# Substitutions in a minibinder against a bacterial DNA ligase

The binder covered a surface of strands and adjoining loops on a bacterial ATP-dependent DNA ligase, where aromatic and aliphatic side chains lay among charged ones. All structures were computed, and every effect on binding described here is a prediction from them rather than a measurement.

Target sequence: MRGDWWKWKLDPLAVDAVLVYAQSGSGRRASLFTDYTFAVWHDGALVPFCKAYSGLTDAELAEVDRFVRAHTLERFGPVRAVTPELVFEIGFEGIARSRRHKSGVAVRFPRILRWRRDKQPEGADHLSALEVLLGA

Starting binder sequence: QDRLEEYRELLEELELNDRDLRRSFNNILRAFARFNRNGNDDFDGSSSGYSSSSYSRRLSIMMTLFEFELDNVEDYQEELRRLLEQ

Predicted structure:
């Protein structure tokens, strides 16, 4: 058995989600917004369900950073609430019920799989998609 | 504080390949520093130049983001623990 990493290639758990918050990174890229919070739809509102940092190219990170700076709804410290327009496919290794979060779920090892430039935010997934992945 | 720095050094020695764990851990350290400075909630609403509802909402958002960081760190800690037991 090659180990667990090949499972990600064959059958990834994933949903399409909307970027709602961005935070500045650390280290040499502390001036870029690279720490992203993603949300899914529930009862007509976007509900945050995870935070992810990896999966975009440097060019994509720069483009998202420009969007964040140009489309900030509110800023507080390192955090910006952004206009909920950008859609990304978010993959994760696992999902479990959680009372810690408003979404009711927690995902393991979330990553950005790709930028869904073909989708409007209304086309992002709903919380029910995450609940299906819980194995209900 | 000294224990958190020791843990950071241990993570570096284990050659973790995922930048997300290091970023999550540093974000947790920053969040704890901010949380400790604001350790008592002030709900009287008169103590700042901003409205208390604005302060309470921003604190709620920051706590939500911090809870996502906790999830990430807990997952990497569990995975690290699992690898060390092999």

The starting binder, 86 residues long, met this surface mainly through its second helix. Each trial was built on and compared with the baseline, meaning the best design up to that point. Substitutions always refer to the binder, and target residues are identified as such.

## The polar contacts of helix 2

In trial 1, I61V+E69L rendered the binder less potent in the prediction. In helix 2, I61 had rested against target Y21 and F76, while E69 had formed a salt bridge with target K51 and a hydrogen bond with target Y53. Valine has a shorter reach and leucine can make neither polar bond, but the variant could not be placed reliably on the target, so the cause remained uncertain.

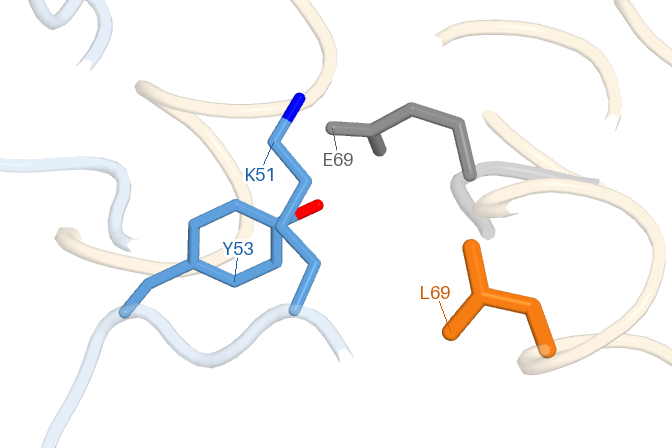
E69L beside target K51 and Y53, with the variant overlaid on the earlier pose; the old side chain is gray, the new one orange and target residues blue. Each close-up shows one of several predicted models, with close polar atoms joined by dashes; a bond that most other predictions lack is treated as absent in the text.

Versus the baseline, S60D+N72Y (trial 2) was predicted to bind better, and both substitutions were kept. S60 had lacked a stable partner, whereas D60 paired with target K102. N72 had hydrogen-bonded to the backbone of target K51, and the larger Y72 lay against target F109. The new charge pair, the aromatic packing or both could have accounted for the gain.

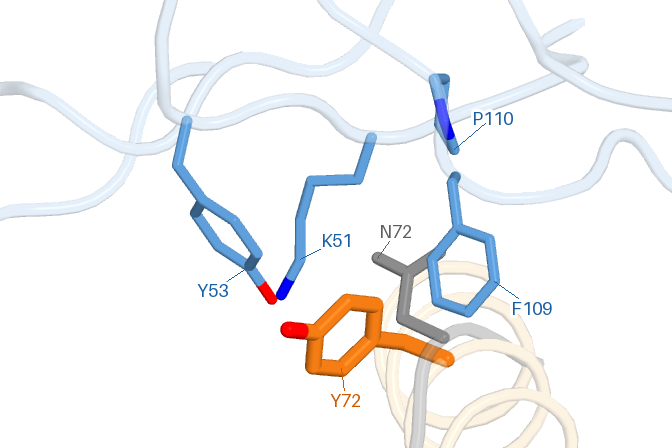
N72Y with target K51, Y53, F109 and P110.

With E74V (trial 3), the modelled hold on the target loosened. Binder E74 had formed a salt bridge with target R100, and valine made no lasting contact. This lone substitution suggested that an acid was valuable beside that arginine.

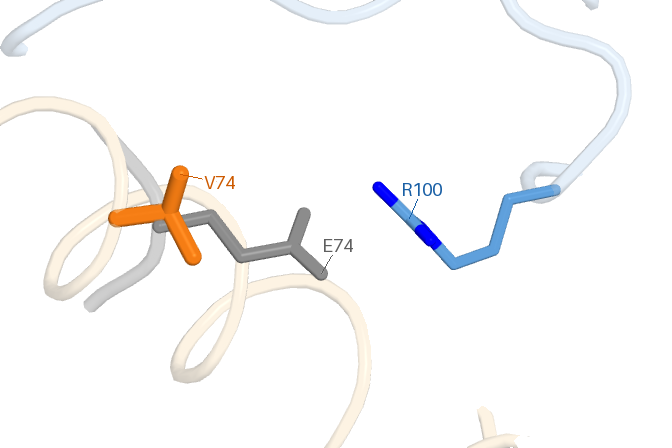
E74V with target R100.

Predicted binding with R57G+E69D (trial 4) held, and the baseline was unchanged. Glycine gave up the salt bridge between R57 and target E74, while the shorter acid at 69 still reached target K51. The bridge from R57 therefore seemed dispensable in this setting.

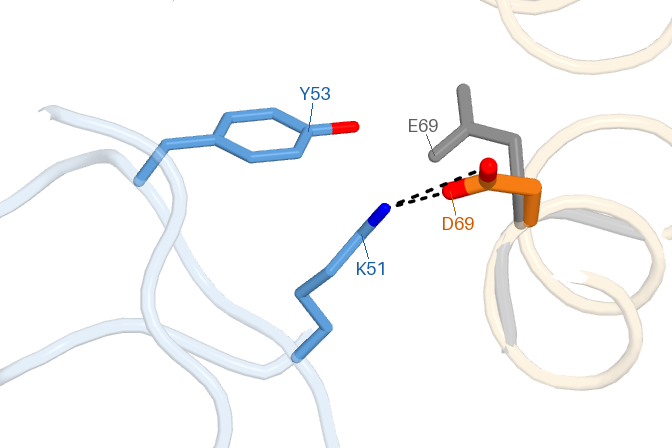
E69D with target K51 and Y53.

## The two helices across the target's strands

In trial 5, the L16Y+N17W+R58Q mutant looked like a large improvement in the model and became the baseline. Neither L16 nor N17, both in helix 1, had engaged the target consistently. Y16 now packed against target S26 and Y53 and hydrogen-bonded to target D35, while W17 lay against target K51 and Y53. In helix 2, Q58 replaced a salt bridge to target E74 with a hydrogen bond and stayed against target F76.

The pose also shifted, and binder E13 gained a hydrogen bond to target Y53. The broad aromatic side chains plausibly gave helix 1 a firmer footing, although no substitution was tested separately.

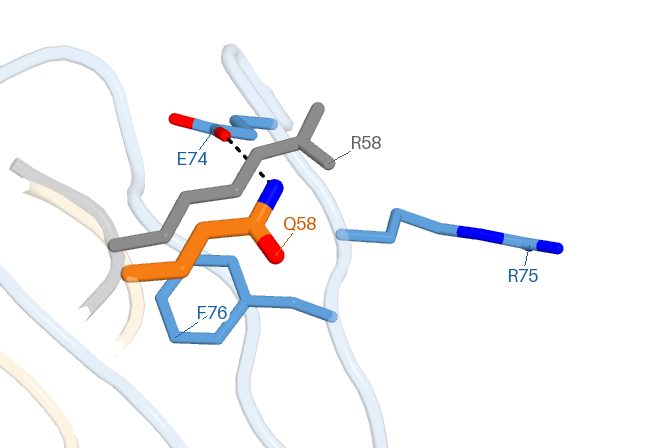
R58Q with target E74, R75 and F76.

S24T+L65I (trial 6) rendered the binder more potent by prediction and was carried forward. T24, like the serine before it, only grazed target Q23. I65 kept the leucine's contacts with target Q23 and V79 but lost target T37. Nearby, binder T64 settled against target P48 and R57 against target F76. Subtle repacking may have helped, but the contacts offered no clear explanation.

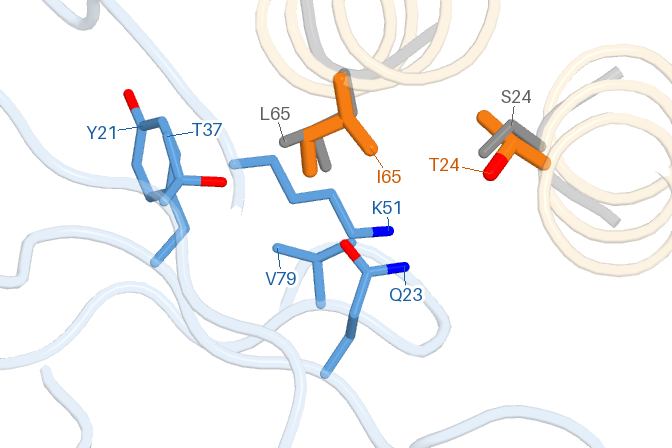
L65I and S24T with target Y21, Q23, T37, K51 and V79.

Versus the baseline, R23Q+E67G+L70A (trial 7) was expected to bind far worse. R23 had hydrogen-bonded to target S24 and the backbone of target G25, and glutamine kept neither partner. E67 and L70 had both lain against target R100; alanine still did, but glycine scarcely reached it. The pose moved, and Y16 lost target D35 and Y53. Glycine may also have weakened helix 2, though the loss could not be assigned to one substitution.

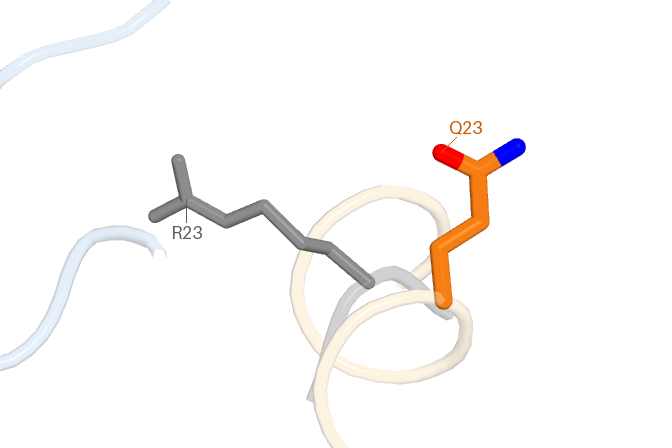
R23Q, with the earlier binder overlaid on the new pose and no target residue near enough to be drawn.

With I65D+E74Q+R82E (trial 8), the computed hold on the target loosened. D65 gained a salt bridge to target K51 but gave up the packing against target Q23 and V79. Binder Q74 lost the salt bridge to target R100, as valine had. E82 removed a positive charge near target R108 without finding a partner. These electrostatic gains apparently did not offset the lost packing and the broken bridge.

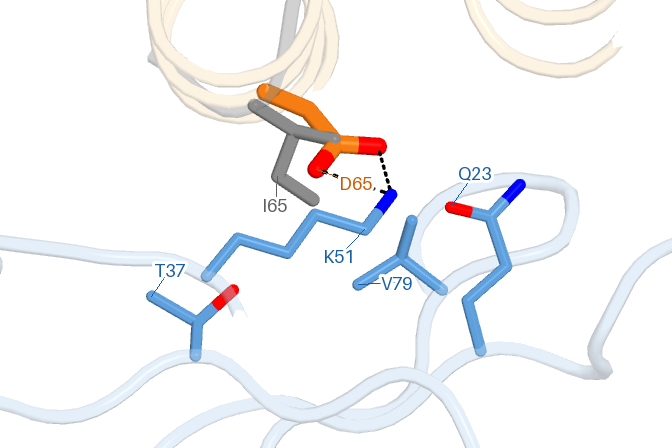
I65D with target Q23, T37, K51 and V79.

Predicted binding with D20M (trial 9) improved, and the methionine was retained. D20, in helix 1, had paired with target K51 but also sat close to the negatively charged target D35. M20 only brushed target S26 and D35, while binder E13 gained packing against target Y53 and I65 against target K51. Since methionine itself touched so little, relief of charge repulsion was a likely explanation, even at the price of a salt bridge.

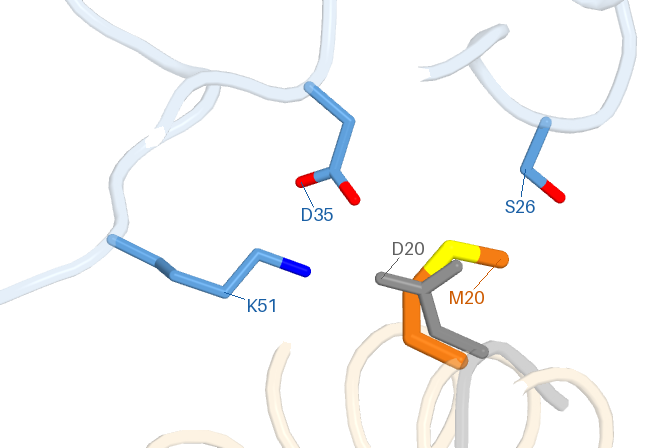
D20M with target S26, D35 and K51.

## Helix 2 and the flanking loops

In trial 10, the E67G+D75L mutant looked like a large step backward in the model. Glycine again lost most of the contact with target R100. L75 lay against target R108 and F109 as D75 had, but could not form the salt bridge to the arginine. The pose shifted, and helix 1 lost contacts with target W5, W6 and Y53. Both variants carrying E67G had fared very poorly, which cast suspicion on the glycine without isolating it.

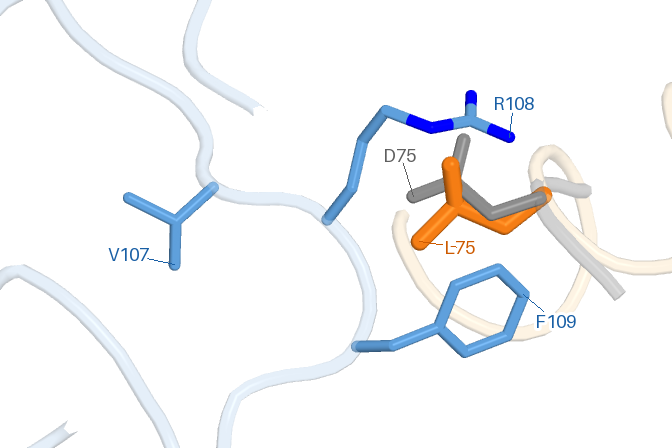
D75L with target V107, R108 and F109.

M62L+L70A (trial 11) rendered the binder neither more nor less potent in the prediction and was not adopted. M62 had rested on target P78, whereas leucine only skimmed target V79, and A70 no longer reached target R100. Both original contacts appeared peripheral, making L70A an unlikely sole cause of the loss in trial 7.

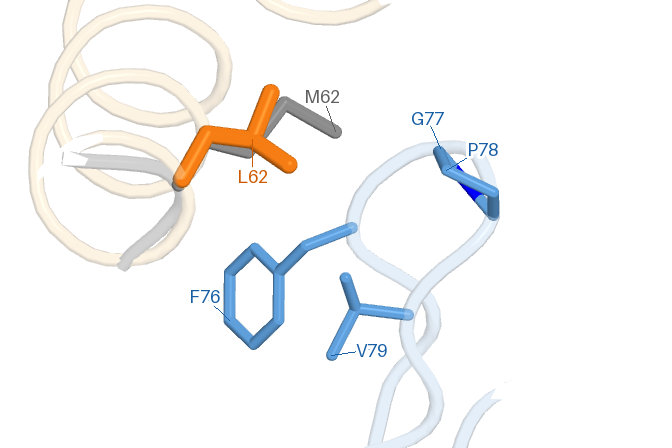
M62L with target F76, G77, P78 and V79.

Versus the baseline, E69D+Y72F (trial 12) was predicted to bind worse. D69 kept the salt bridge to target K51 but no longer packed against it. F72 still lay against target K51 and P110, yet lacked the hydroxyl for the hydrogen bond that Y72 by then made to the backbone of target K51. The earlier tolerance of E69D pointed toward the hydroxyl, although that trial had used a different baseline.

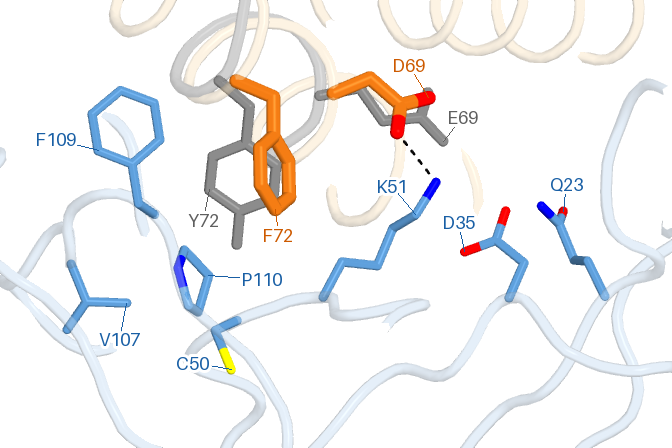
Y72F and E69D with target Q23, D35, C50, K51, V107, F109 and P110.

With Y50R+M62L (trial 13), the modelled hold on the target was unchanged, and the baseline stood. Position 50, in a binder loop, had no regular partner as either residue. L62 again exchanged contact with target P78 for a glancing one with target V79, at no evident cost.

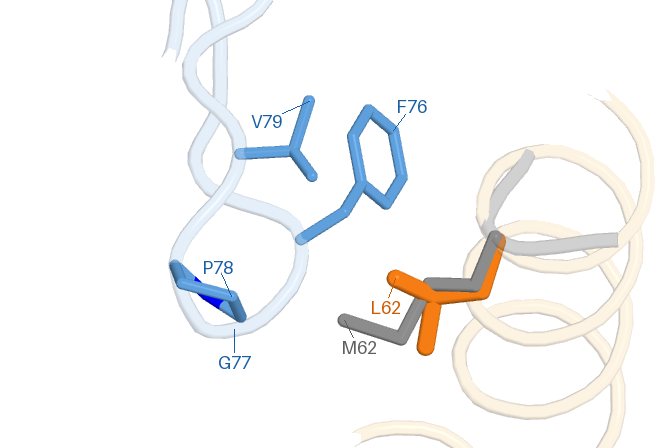
M62L with target F76, G77, P78 and V79.

## Helix 1 and the adjoining core

Predicted binding with E5V+R23F (trial 14) held, and neither substitution was kept. V5 lost the contact that E5 had made with target M1. F23 gave up the arginine's hydrogen bonds to target S24 and its salt bridge to target D35, but packed against target P78 and removed a positive charge near target K51. These effects may have roughly cancelled.

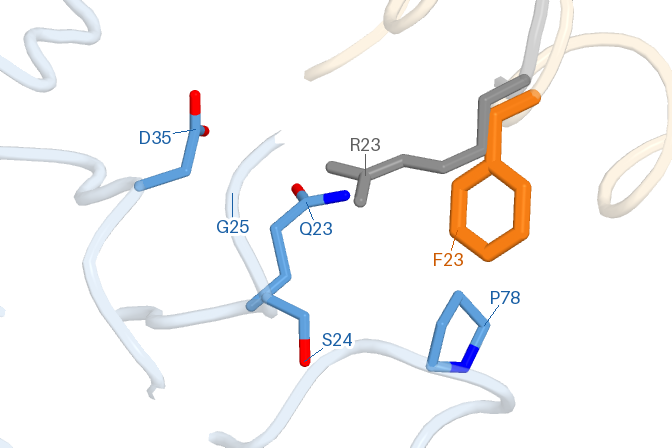
R23F with target Q23, S24, G25, D35 and P78.

In trial 15, the E6V+E9Y+I65W mutant looked like a major step backward in the model. E6 had packed against and hydrogen-bonded to target W5; V6 and the newly engaged Y9 lay against target W6 instead. W65 kept the isoleucine's partners, added target Y21, A22 and D35, and hydrogen-bonded to target T37. Meanwhile, binder R23 lost its salt bridge and L10 left target W6. The bulky tryptophan may have crowded the centre of the interface, but the changes in helix 1 could also have been responsible.

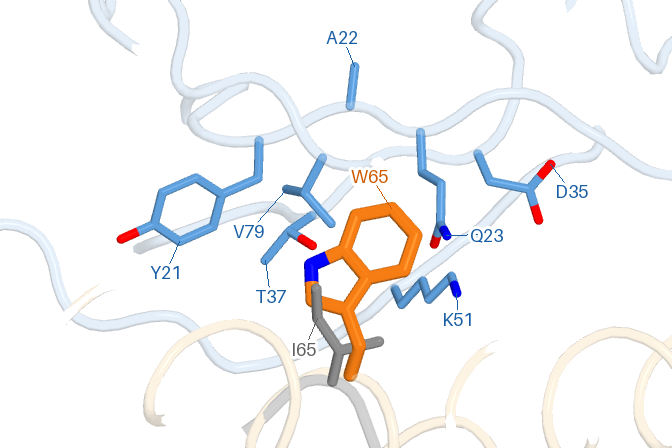
I65W with target Y21, A22, Q23, D35, T37, K51 and V79.

E9R+N27G (trial 16) left the predicted potency about the same and was set aside. Position 9 had no persistent contact with either charge, and G27 lost the asparagine's contact with target P78. Both positions seemed to contribute little.

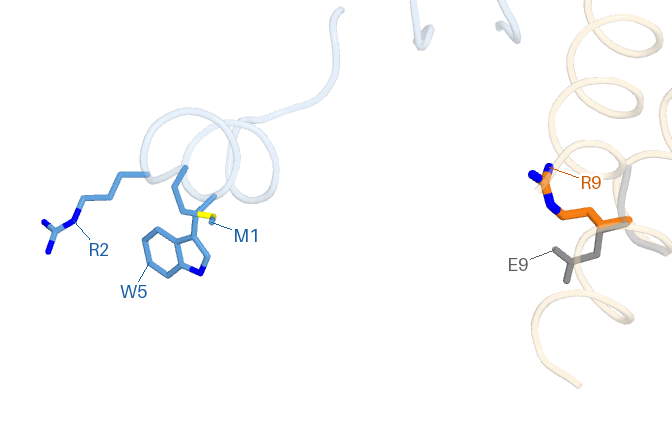
E9R with target M1, R2 and W5.

Versus the baseline, W17D+L70V (trial 17) was expected to bind worse. W17 had covered target K51 and Y53, whereas the small, charged D17 hardly reached the tyrosine. V70 kept only a marginal contact with target R100. Because alanine had been tolerated at 70 in trial 11, loss of the tryptophan was the likelier cause.

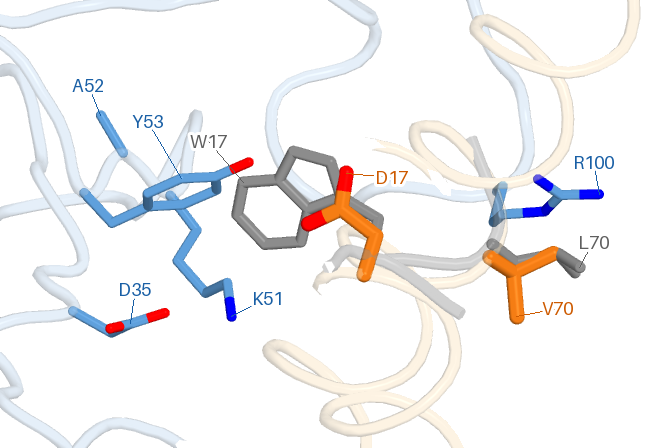
W17D and L70V with target D35, K51, A52, Y53 and R100.

## The complete interface

The best design came from trial 9 and carried L16Y+N17W+D20M+S24T+R58Q+S60D+L65I+N72Y. It had a confidently modelled interface and was predicted to bind far better than the starting binder.

Final binder sequence: QDRLEEYRELLEELEYWDRMLRRTFNNILRAFARFNRNGNDDFDGSSSGYSSSSYSRQLDIMMTIFEFELDYVEDYQEELRRLLEQ

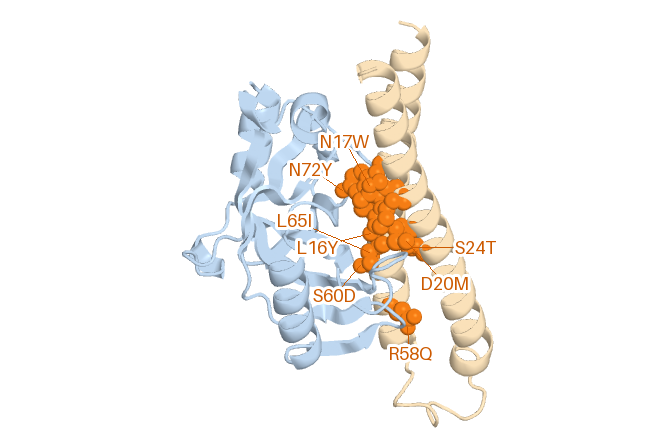
The final complex, with the target pale blue, the binder pale orange and side chains that differ from the start shown as orange spheres.

The predictions favored a nonpolar centre on helix 2. I61 covered target Y21 and F76, isoleucine at 65 met target Q23, K51 and V79, and F68, which was never varied, lay along target P48 to K51. Acids faced the target's basic residues: D60 at K102, E69 at K51, D71 and E74 at R100, and D75 and E79 at R108. Of these, only binder E74 was tested alone. Position 72 appeared to suit tyrosine, which offered both a ring and a hydroxyl.

On helix 1, the predictions favored aromatic residues at 16 and 17 around target Y53, and an uncharged methionine over aspartate at 20, beside target D35. Binder positions 9, 27, 50, 62 and 70 appeared tolerant. They disfavored removing the acid at 74 and, on the weaker evidence of combined substitutions, glycine at 67, leucine at 69 or 75, aspartate at 17, and either aspartate or tryptophan at 65.